The target is a P-II family nitrogen regulator from Planctomycetales.

Target sequence: MSDSSERFTLFVIILNQPDLLDDVLTGFLDIGVQGATVLESRGMGQIIRQEMPIFAGLAGMFGENTGSRMIFSVMPEGLAESVFKLVDEVAQQVNSPGAAVCFTLPVDQFRLPKR

Starting nanobody, numbered sequentially along the chain: QVQLVESGGGLVQAGDSLRLSCAASGRPVILRSMAWFRQAPGKEREFVAAIIWIVEKTYYADSVRGRFTISKDNAKNTVNLRMNSLKSEDTAIYYCAAAGRKLEFDAYDPDDYQYWGQGTQVTVSS

A model of the two together, with the target as the first chain:
């Protein structure tokens, strides 16, 4: 059992199809990811489609005001491969390029408020 | 729609082994878990074994622990149940079940599985 230098990573997922959020969150629970923050967001392509008249009708055909979700979680580095696999499975579900994009960043220090 | 097809059932003698397989097919659905349940004549359907898809964590009913092994095929949406040291009490129709990804999920509860196979008969003669 390791009791010291556990490395952490910041895992970021951008979901361009918010309907997939429950799929990601249940996968997190199963993998053992202990927490995540979810932000409502809009990607550049979504903004362009909503703000330009010629594209406005098309946005309604595929889901009005759907937006995107940005999910991020600090997690032990060892979980990252499972989370990448999860995102691959989720993205394949919808057969749409760019349905989900993810990456990690190294975390220098991770501290939880404690005594 | 996810379709589940079981195979591998049959008539065997007490002490024998059998291997059941269940293939999931149809439109892509992200699975959270696949499981085996069984139902003997005159009894309620009971949990046998389950596997959580992404992490391959397994669960077993007490009556089969140590004798049955659930596993998945890494290359396919297929789950297997290897049943060793079979007893007459194991005689039942064995059903494959699958759950989609929903936040509320109890691996032991048949009501939490949305997709079911037609079942395959296992008969263990004494």
């Amino acid at each position: 059992m390791s009791d010291s230098s556990e490395r952490f990573t910041l895992f970021v997922i951008i979901l361009n199809q918010p309907d997939l959020l429950d799929d990601v969150l249940t996968g997190f629970l199963d993998i053992g990811v202990q927490g995540a923050t979810v932000l409502e967001s809009r990607g550049m392509g979504q903004i362009i489609r909503q703000e330009m008249p010629i594209f406005a009708g098309l946005a309604g055909m595929f889901g009005e005001n759907t937006g995107s979700r940005m999910i991020f979680s600090v997690m032990p580095e060892g979980l990252a491969e499972s989370v990448f696999k999860l995102v691959d499975e989720v993205a394949q579900q919808v057969n749409s390029p760019g349905a989900a994009v993810c990456f990690t960043l190294p975390v220098d220090q991770f501290r939880l408020p404690k005594r | 729609q996810v379709q589940l097809v079981e195979s591998g059932g049959g008539l065997v003698q007490a002490g024998d082994s059998l291997r059941l397989s269940c293939a999931a097919s149809g439109r892509p659905v992200i699975l959270r878990s696949m499981a085996w349940f069984r139902q003997a004549p005159g009894k309620e359907r009971e949990f046998v074994a389950a596997i959580i898809w992404i992490v391959e964590k397994t669960y077993y009913a007490d009556s089969v622990r140590g004798r049955f092994t659930i596993s998945k095929d890494n290359a396919k949406n297929t789950v297997n149940l290897r049943m060793n040291s079979l007893k007459s009490e194991d005689t039942a129709i064995y059903y494959c079940a699958a759950a989609g990804r929903k936040l509320e999920f109890d691996a032991y509860d048949p009501d939490d599985y949305q997709y079911w196979g037609q079942g395959t008969q296992v008969t263990v003669s004494s």

Every gain, loss or lack of change described here is a computed estimate, as is every structure, and none has been measured.

The first variant changes binder Ile30 to Leu in CDR1 and Arg101 to Lys in CDR3. Ile30 rests against target Asp23, Val90 and Gln93, while Arg101 touches target Asp23 and forms a salt bridge with Glu89. The predicted effect is negative, so the starting design remains the current lead. No reliable binding pose emerges. Both replacements keep their chemical class, which suggests that side-chain shape matters at one or both sites.

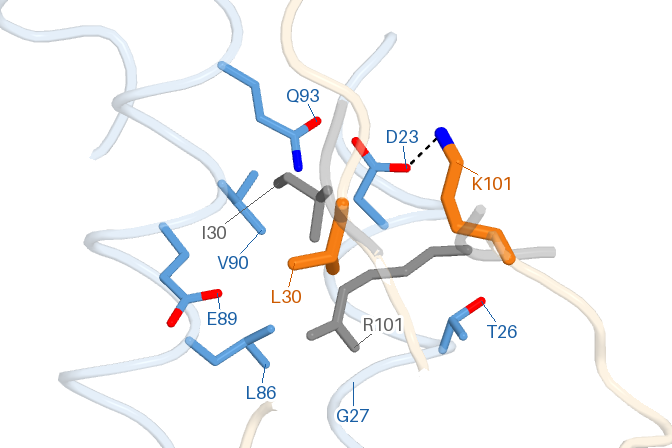
Ile30 to Leu and Arg101 to Lys, with old side chains in gray, new ones in orange, and target residues including Asp23, Glu89, Val90 and Gln93 in blue. Only one of the repeated predictions is pictured each time, with dashes for its possible hydrogen bonds; the text goes by what most predictions agree on, which may be fewer bonds.

In CDR2, the next variant changes Ile52 to Tyr, where the isoleucine lies against target Asp30. It is expected to be a weaker binder, and its placement on the target is uncertain. A large aromatic ring may not fit the space that isoleucine occupies.

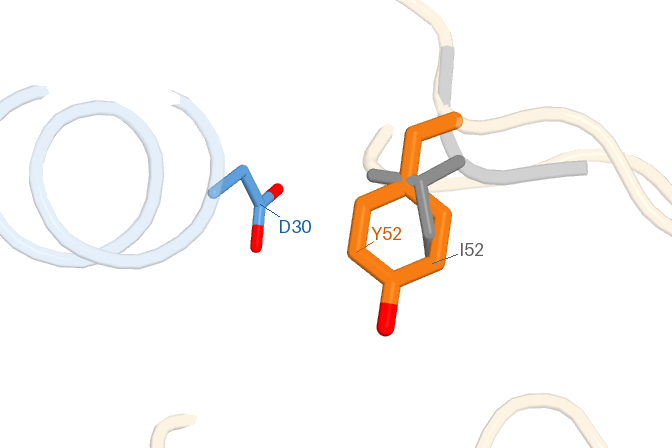
Ile52 to Tyr, beside target Asp30.

Ile30 to Leu returns, now with Arg32 to Lys in the same binder loop. Arg32 contacts target Thr26 and makes a salt bridge with target Asp30. The pair is predicted to be damaging and yields no dependable structure. Lysine keeps the charge but lacks arginine's flat guanidinium group, so it may hold the aspartate less well.

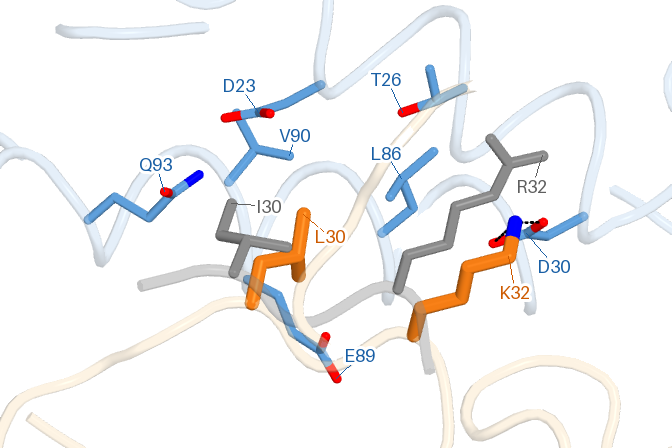
Ile30 to Leu and Arg32 to Lys, near target Asp23, Thr26, Asp30, Val90 and Gln93.

Another variant combines Ile30 to His with Arg101 to Leu, altering two binder residues that both touch target Asp23. This is computed to be unfavorable, with no trustworthy pose to inspect. Leucine cannot form the salt bridge to target Glu89, and the more polar histidine may suit target Val90 poorly, but their contributions cannot be separated.

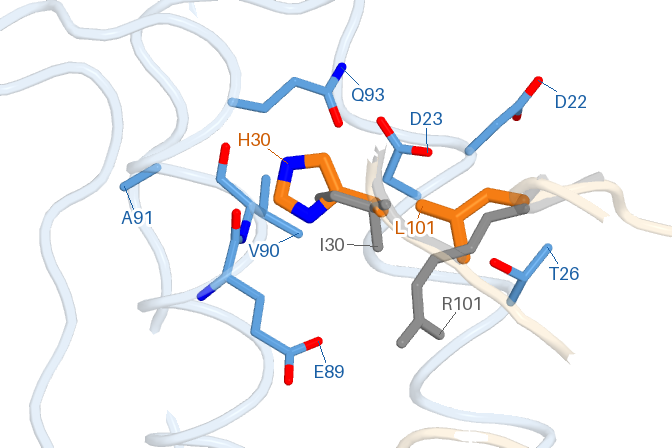
Ile30 to His and Arg101 to Leu, laid onto the earlier design's pose, near target Asp23, Glu89, Val90 and Gln93.

Val55 to Arg in CDR2 comes with Lys102 to Ser in CDR3. Val55 sits against target Asp30 and Ile31, whereas Lys102 only grazes target Thr26. The predicted effect is negative, and the binding geometry is unresolved. Despite the nearby aspartate, a long charged side chain may be a poor substitute for valine's nonpolar contact. Removing a lysine near an acidic surface could also contribute.

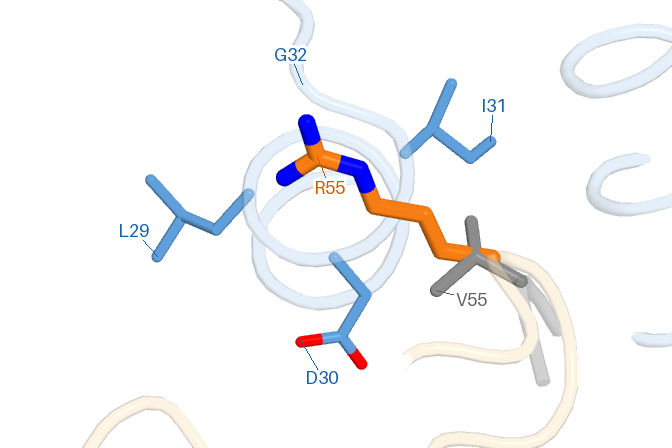
Val55 to Arg, with target Leu29, Asp30, Ile31 and Gly32.

Within CDR2, Trp53 to Phe is paired with Val55 to Ile. Trp53 makes only marginal contact with target Glu89, and Val55 again starts from target Asp30 and Ile31. A weaker binder is expected. The variant cannot be placed with confidence, so contacts do not explain why such mild replacements cost anything.

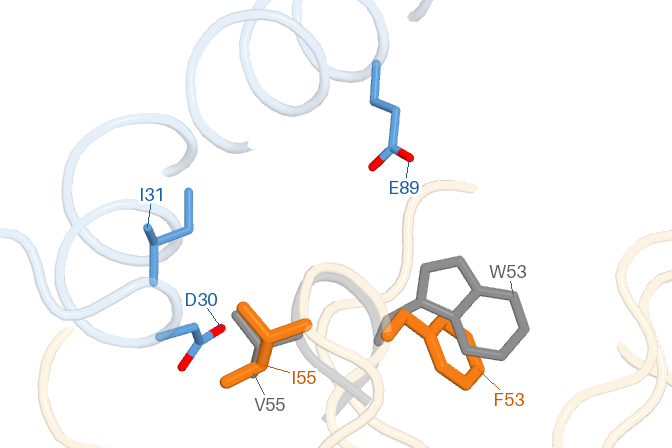
Trp53 to Phe and Val55 to Ile, with target Asp30, Ile31 and Glu89.

Binder Ile30 to Leu is then tried alone, at the site bordered by target Asp23, Val90 and Gln93. It is predicted to be tolerated, with no clear gain, and the starting design is still the current lead. Leucine touches target Asp23, Glu89 and Gln93 and has a backbone hydrogen bond to Gln93, apparently an even trade for the Val90 contact. The earlier losses involving this leucine therefore probably arise from Arg101 to Lys and Arg32 to Lys, alone or in combination with it.

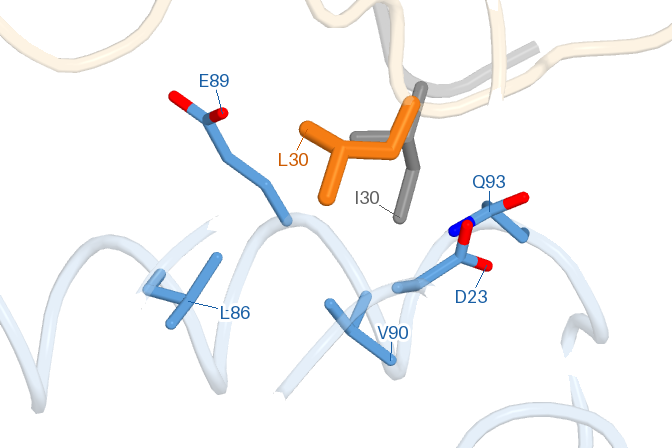
Ile30 to Leu, among target Asp23, Leu86, Glu89, Val90 and Gln93.

The next variant carries Ile54 to Val in CDR2 and Leu103 to Phe in CDR3. Ile54 leans on target Lys85 and Leu86, and Leu103 on target Leu25 and Thr26. The predicted effect is neutral, and neither replacement is kept. The shorter valine retains target Leu86 but loses Lys85, while phenylalanine keeps leucine's partners and also reaches target Asp22. A small loss may offset a small gain, or neither may matter much.

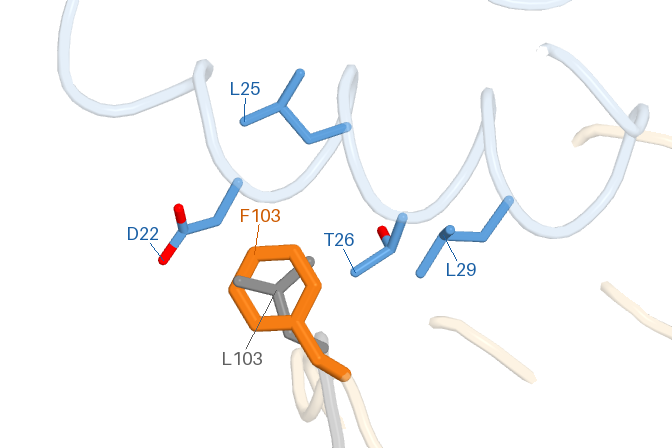
Leu103 to Phe, with target Asp22, Leu25, Thr26 and Leu29.

Binder Leu103 to Tyr alters the same contact with target Leu25 and Thr26, this time as a single replacement. It is predicted to be advantageous, and the variant becomes the current lead. Tyrosine touches target Asp22, Leu25 and Thr26, as phenylalanine does, and adds a hydrogen bond to Asp22. Elsewhere, binder Val55 loses contact with target Asp30. A hydroxyl donating to the carboxylate is a plausible source of the gain, although phenylalanine is never tested alone for a clean comparison.

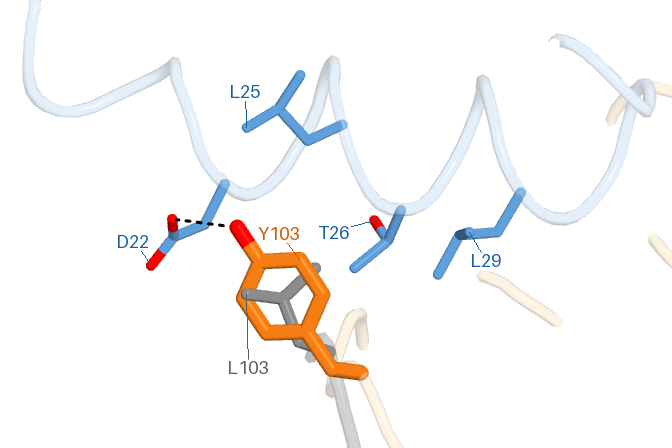
Leu103 to Tyr, with target Asp22, Leu25, Thr26 and Leu29.

With Tyr103 in place, the binder receives Val29 to Asp in CDR1 and Ile54 to Thr in CDR2. Val29 has a backbone hydrogen bond to target Gln93, and Ile54 now nestles against target Ile31, Lys85 and Leu86. The combination is computed to be strongly unfavorable and is dropped. No credible pose is available, but threonine would bring a hydroxyl into a largely hydrophobic patch, and aspartate would add negative charge near an acidic target face. Either could account for the loss.

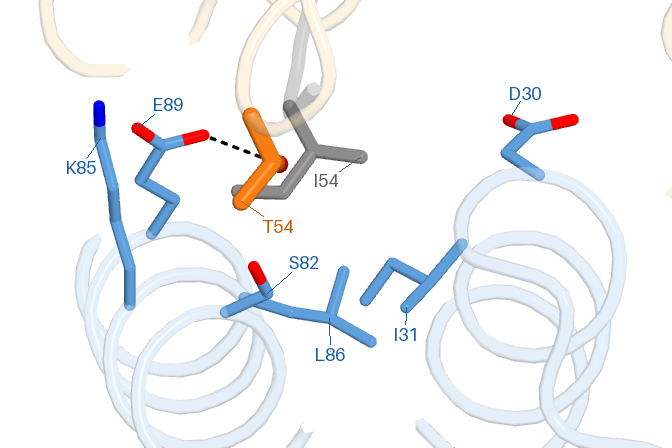
Ile54 to Thr, near target Ile31, Ser82, Lys85 and Leu86.

Arg101 to Pro and Lys102 to Gly change adjacent CDR3 residues. In the current lead, Arg101 touches target Asp23 and Thr26, hydrogen bonds to Thr26 and now forms its salt bridge with target Asp30, while Lys102 just brushes Thr26. The pair is predicted to be tolerated but is not carried forward. Proline still touches target Asp23 and Thr26, and glycine makes a backbone hydrogen bond to Thr26. Binder Arg32 gains contact with that threonine, and binder Tyr103 shifts its packing from target Asp22 and Thr26 to Leu29. The adjusted loop seems to compensate for losing arginine's polar interactions.

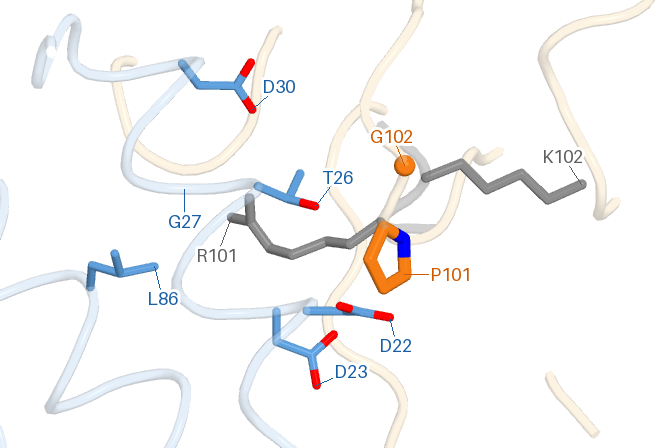
Arg101 to Pro and Lys102 to Gly, near target Asp22, Asp23, Thr26 and Asp30.

In CDR1, Pro28 to Trp accompanies Ile30 to Trp. Pro28 scarcely reaches target Gln93, and Ile30 contacts target Asp23, Val90 and Gln93. This variant is expected to be a stronger binder and takes over as the current lead. Trp28 lies against target Gln92 and Gln93. Trp30 spans two helical stretches of the target, meeting Asp23, Thr26 and Gly27 on one and Leu86, Glu89, Val90 and Gln93 on the other, with a backbone hydrogen bond to Gln93.

Around them, binder Arg32 gains contact with target Thr26, and binder Val29 loses its hydrogen bond to target Gln93. Binder Arg101 gives up its salt bridge with target Asp30, but touches Asp22 and hydrogen bonds to the backbone of Asp19. The broad indole at position 30 probably fills space between the helices that isoleucine and leucine leave open, though neither tryptophan is tested separately.

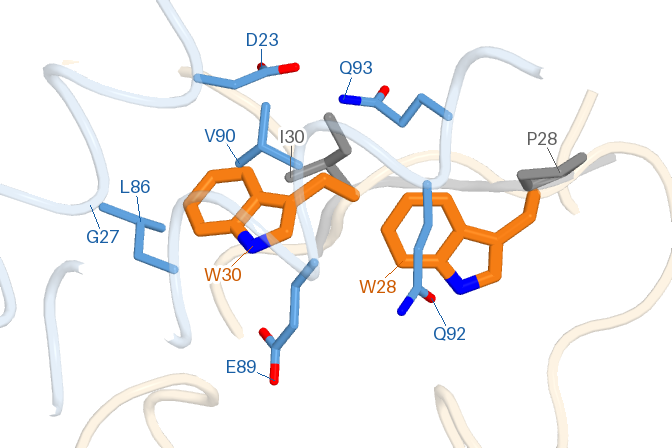
Pro28 to Trp and Ile30 to Trp, near target Asp23, Gly27, Leu86, Val90, Gln92 and Gln93.

Ala107 to Pro changes a CDR3 residue that has no persistent contact with the target. Its predicted effect is neutral, leaving the current lead unchanged. Proline makes no lasting contact either, and the loop appears to accept its more restricted backbone.

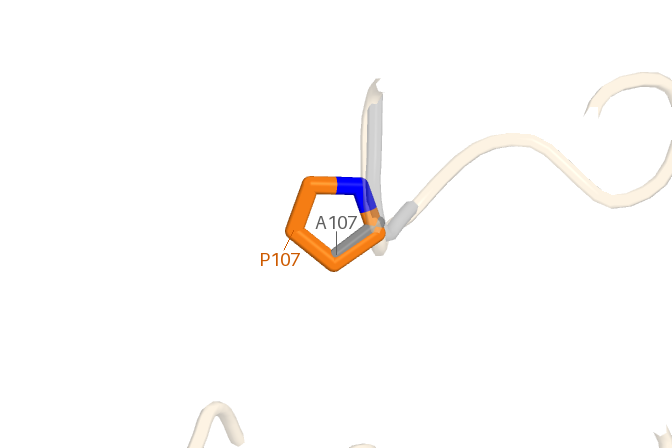
Ala107 to Pro, with no target residue close enough to be drawn.

Ala107 to Pro is next combined with Gly100 to Val, at another CDR3 position without a stable target contact. The result is computed to be favorable, and both replacements enter the current lead. Neither new residue engages the target steadily, but their neighbors rearrange. Binder Lys102 gains a salt bridge with target Asp23, and binder Tyr103 a backbone hydrogen bond to target Thr26. Binder Arg101 loses a salt bridge with that same Asp23, along with its contacts to target Asp19 and Asp22. Since proline alone is neutral, valine is implicated, perhaps acting with it. Replacing a flexible glycine may bias the loop toward a better-fitting shape.

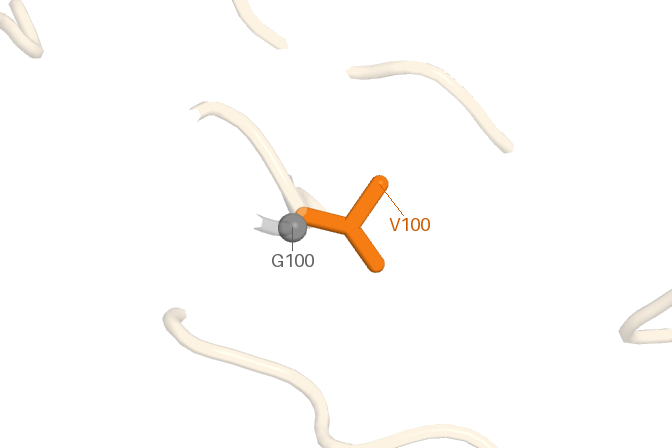
Gly100 to Val, with no target residue close enough to be drawn.

Glu104 to Arg and Gln114 to Asn also change CDR3 residues that lack sustained target contact. They are predicted to be severely damaging and are not retained. The new side chains still have no steady partner, yet binder Trp30 loses target Thr26 and Gly27, the salt bridge from binder Lys102 to target Asp23 breaks, and binder Lys72 approaches the like charge of target Lys85. Contacts gained between binder Arg101 and target Asp22, and between binder Tyr103 and target Thr26, apparently do not compensate. An indirect shift in the loop or the docking angle is a possible cause.

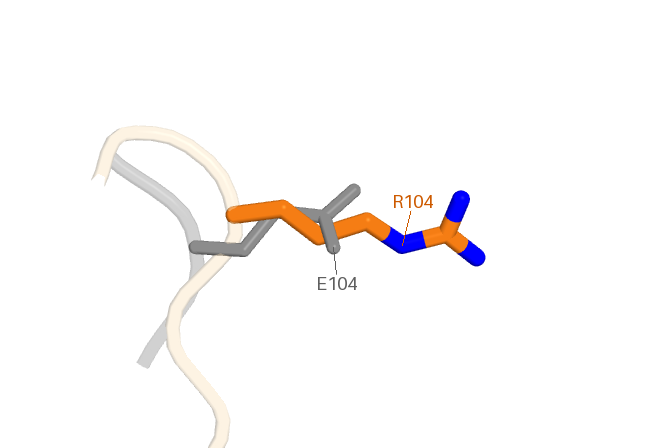
Glu104 to Arg, with no target residue close enough to be drawn.

The best design overall carries Pro28 to Trp, Ile30 to Trp, Gly100 to Val, Leu103 to Tyr and Ala107 to Pro. It is expected to be a much stronger binder than the starting nanobody, and its interface is modelled with confidence.

Final sequence: QVQLVESGGGLVQAGDSLRLSCAASGRWVWLRSMAWFRQAPGKEREFVAAIIWIVEKTYYADSVRGRFTISKDNAKNTVNLRMNSLKSEDTAIYYCAAAVRKYEFDPYDPDDYQYWGQGTQVTVSS

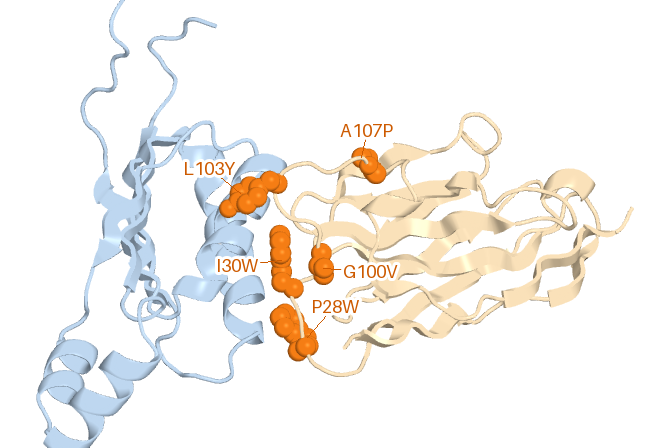
The whole final complex, with the target in pale blue, the binder in pale orange and the side chains that differ from the start as orange spheres.

The predictions favor a binder that covers the target's two helical stretches with aromatic side chains and meets its aspartates with positive charges and hydrogen-bond donors. In CDR1, that means Trp30 bridging the helices, Trp28 against target Gln92 and Gln93, and Arg32 paired with target Asp30. In CDR2, the branched nonpolar Ile52, Ile54 and Val55 are worth keeping against target Asp30, Ile31, Lys85 and Leu86. In CDR3, the preferred arrangement has Tyr103 hydrogen bonded to target Asp22 and Lys102 paired with target Asp23, probably supported by Val100.

The predictions argue against bulkier or more polar residues at the CDR2 contacts, an acid at binder position 29, and assuming that lysine can stand in for arginine, although most of that evidence comes from paired replacements. CDR3 positions outside the interface also need care: Glu104 to Arg with Gln114 to Asn is predicted to weaken binding sharply, even though neither position steadily touches the target.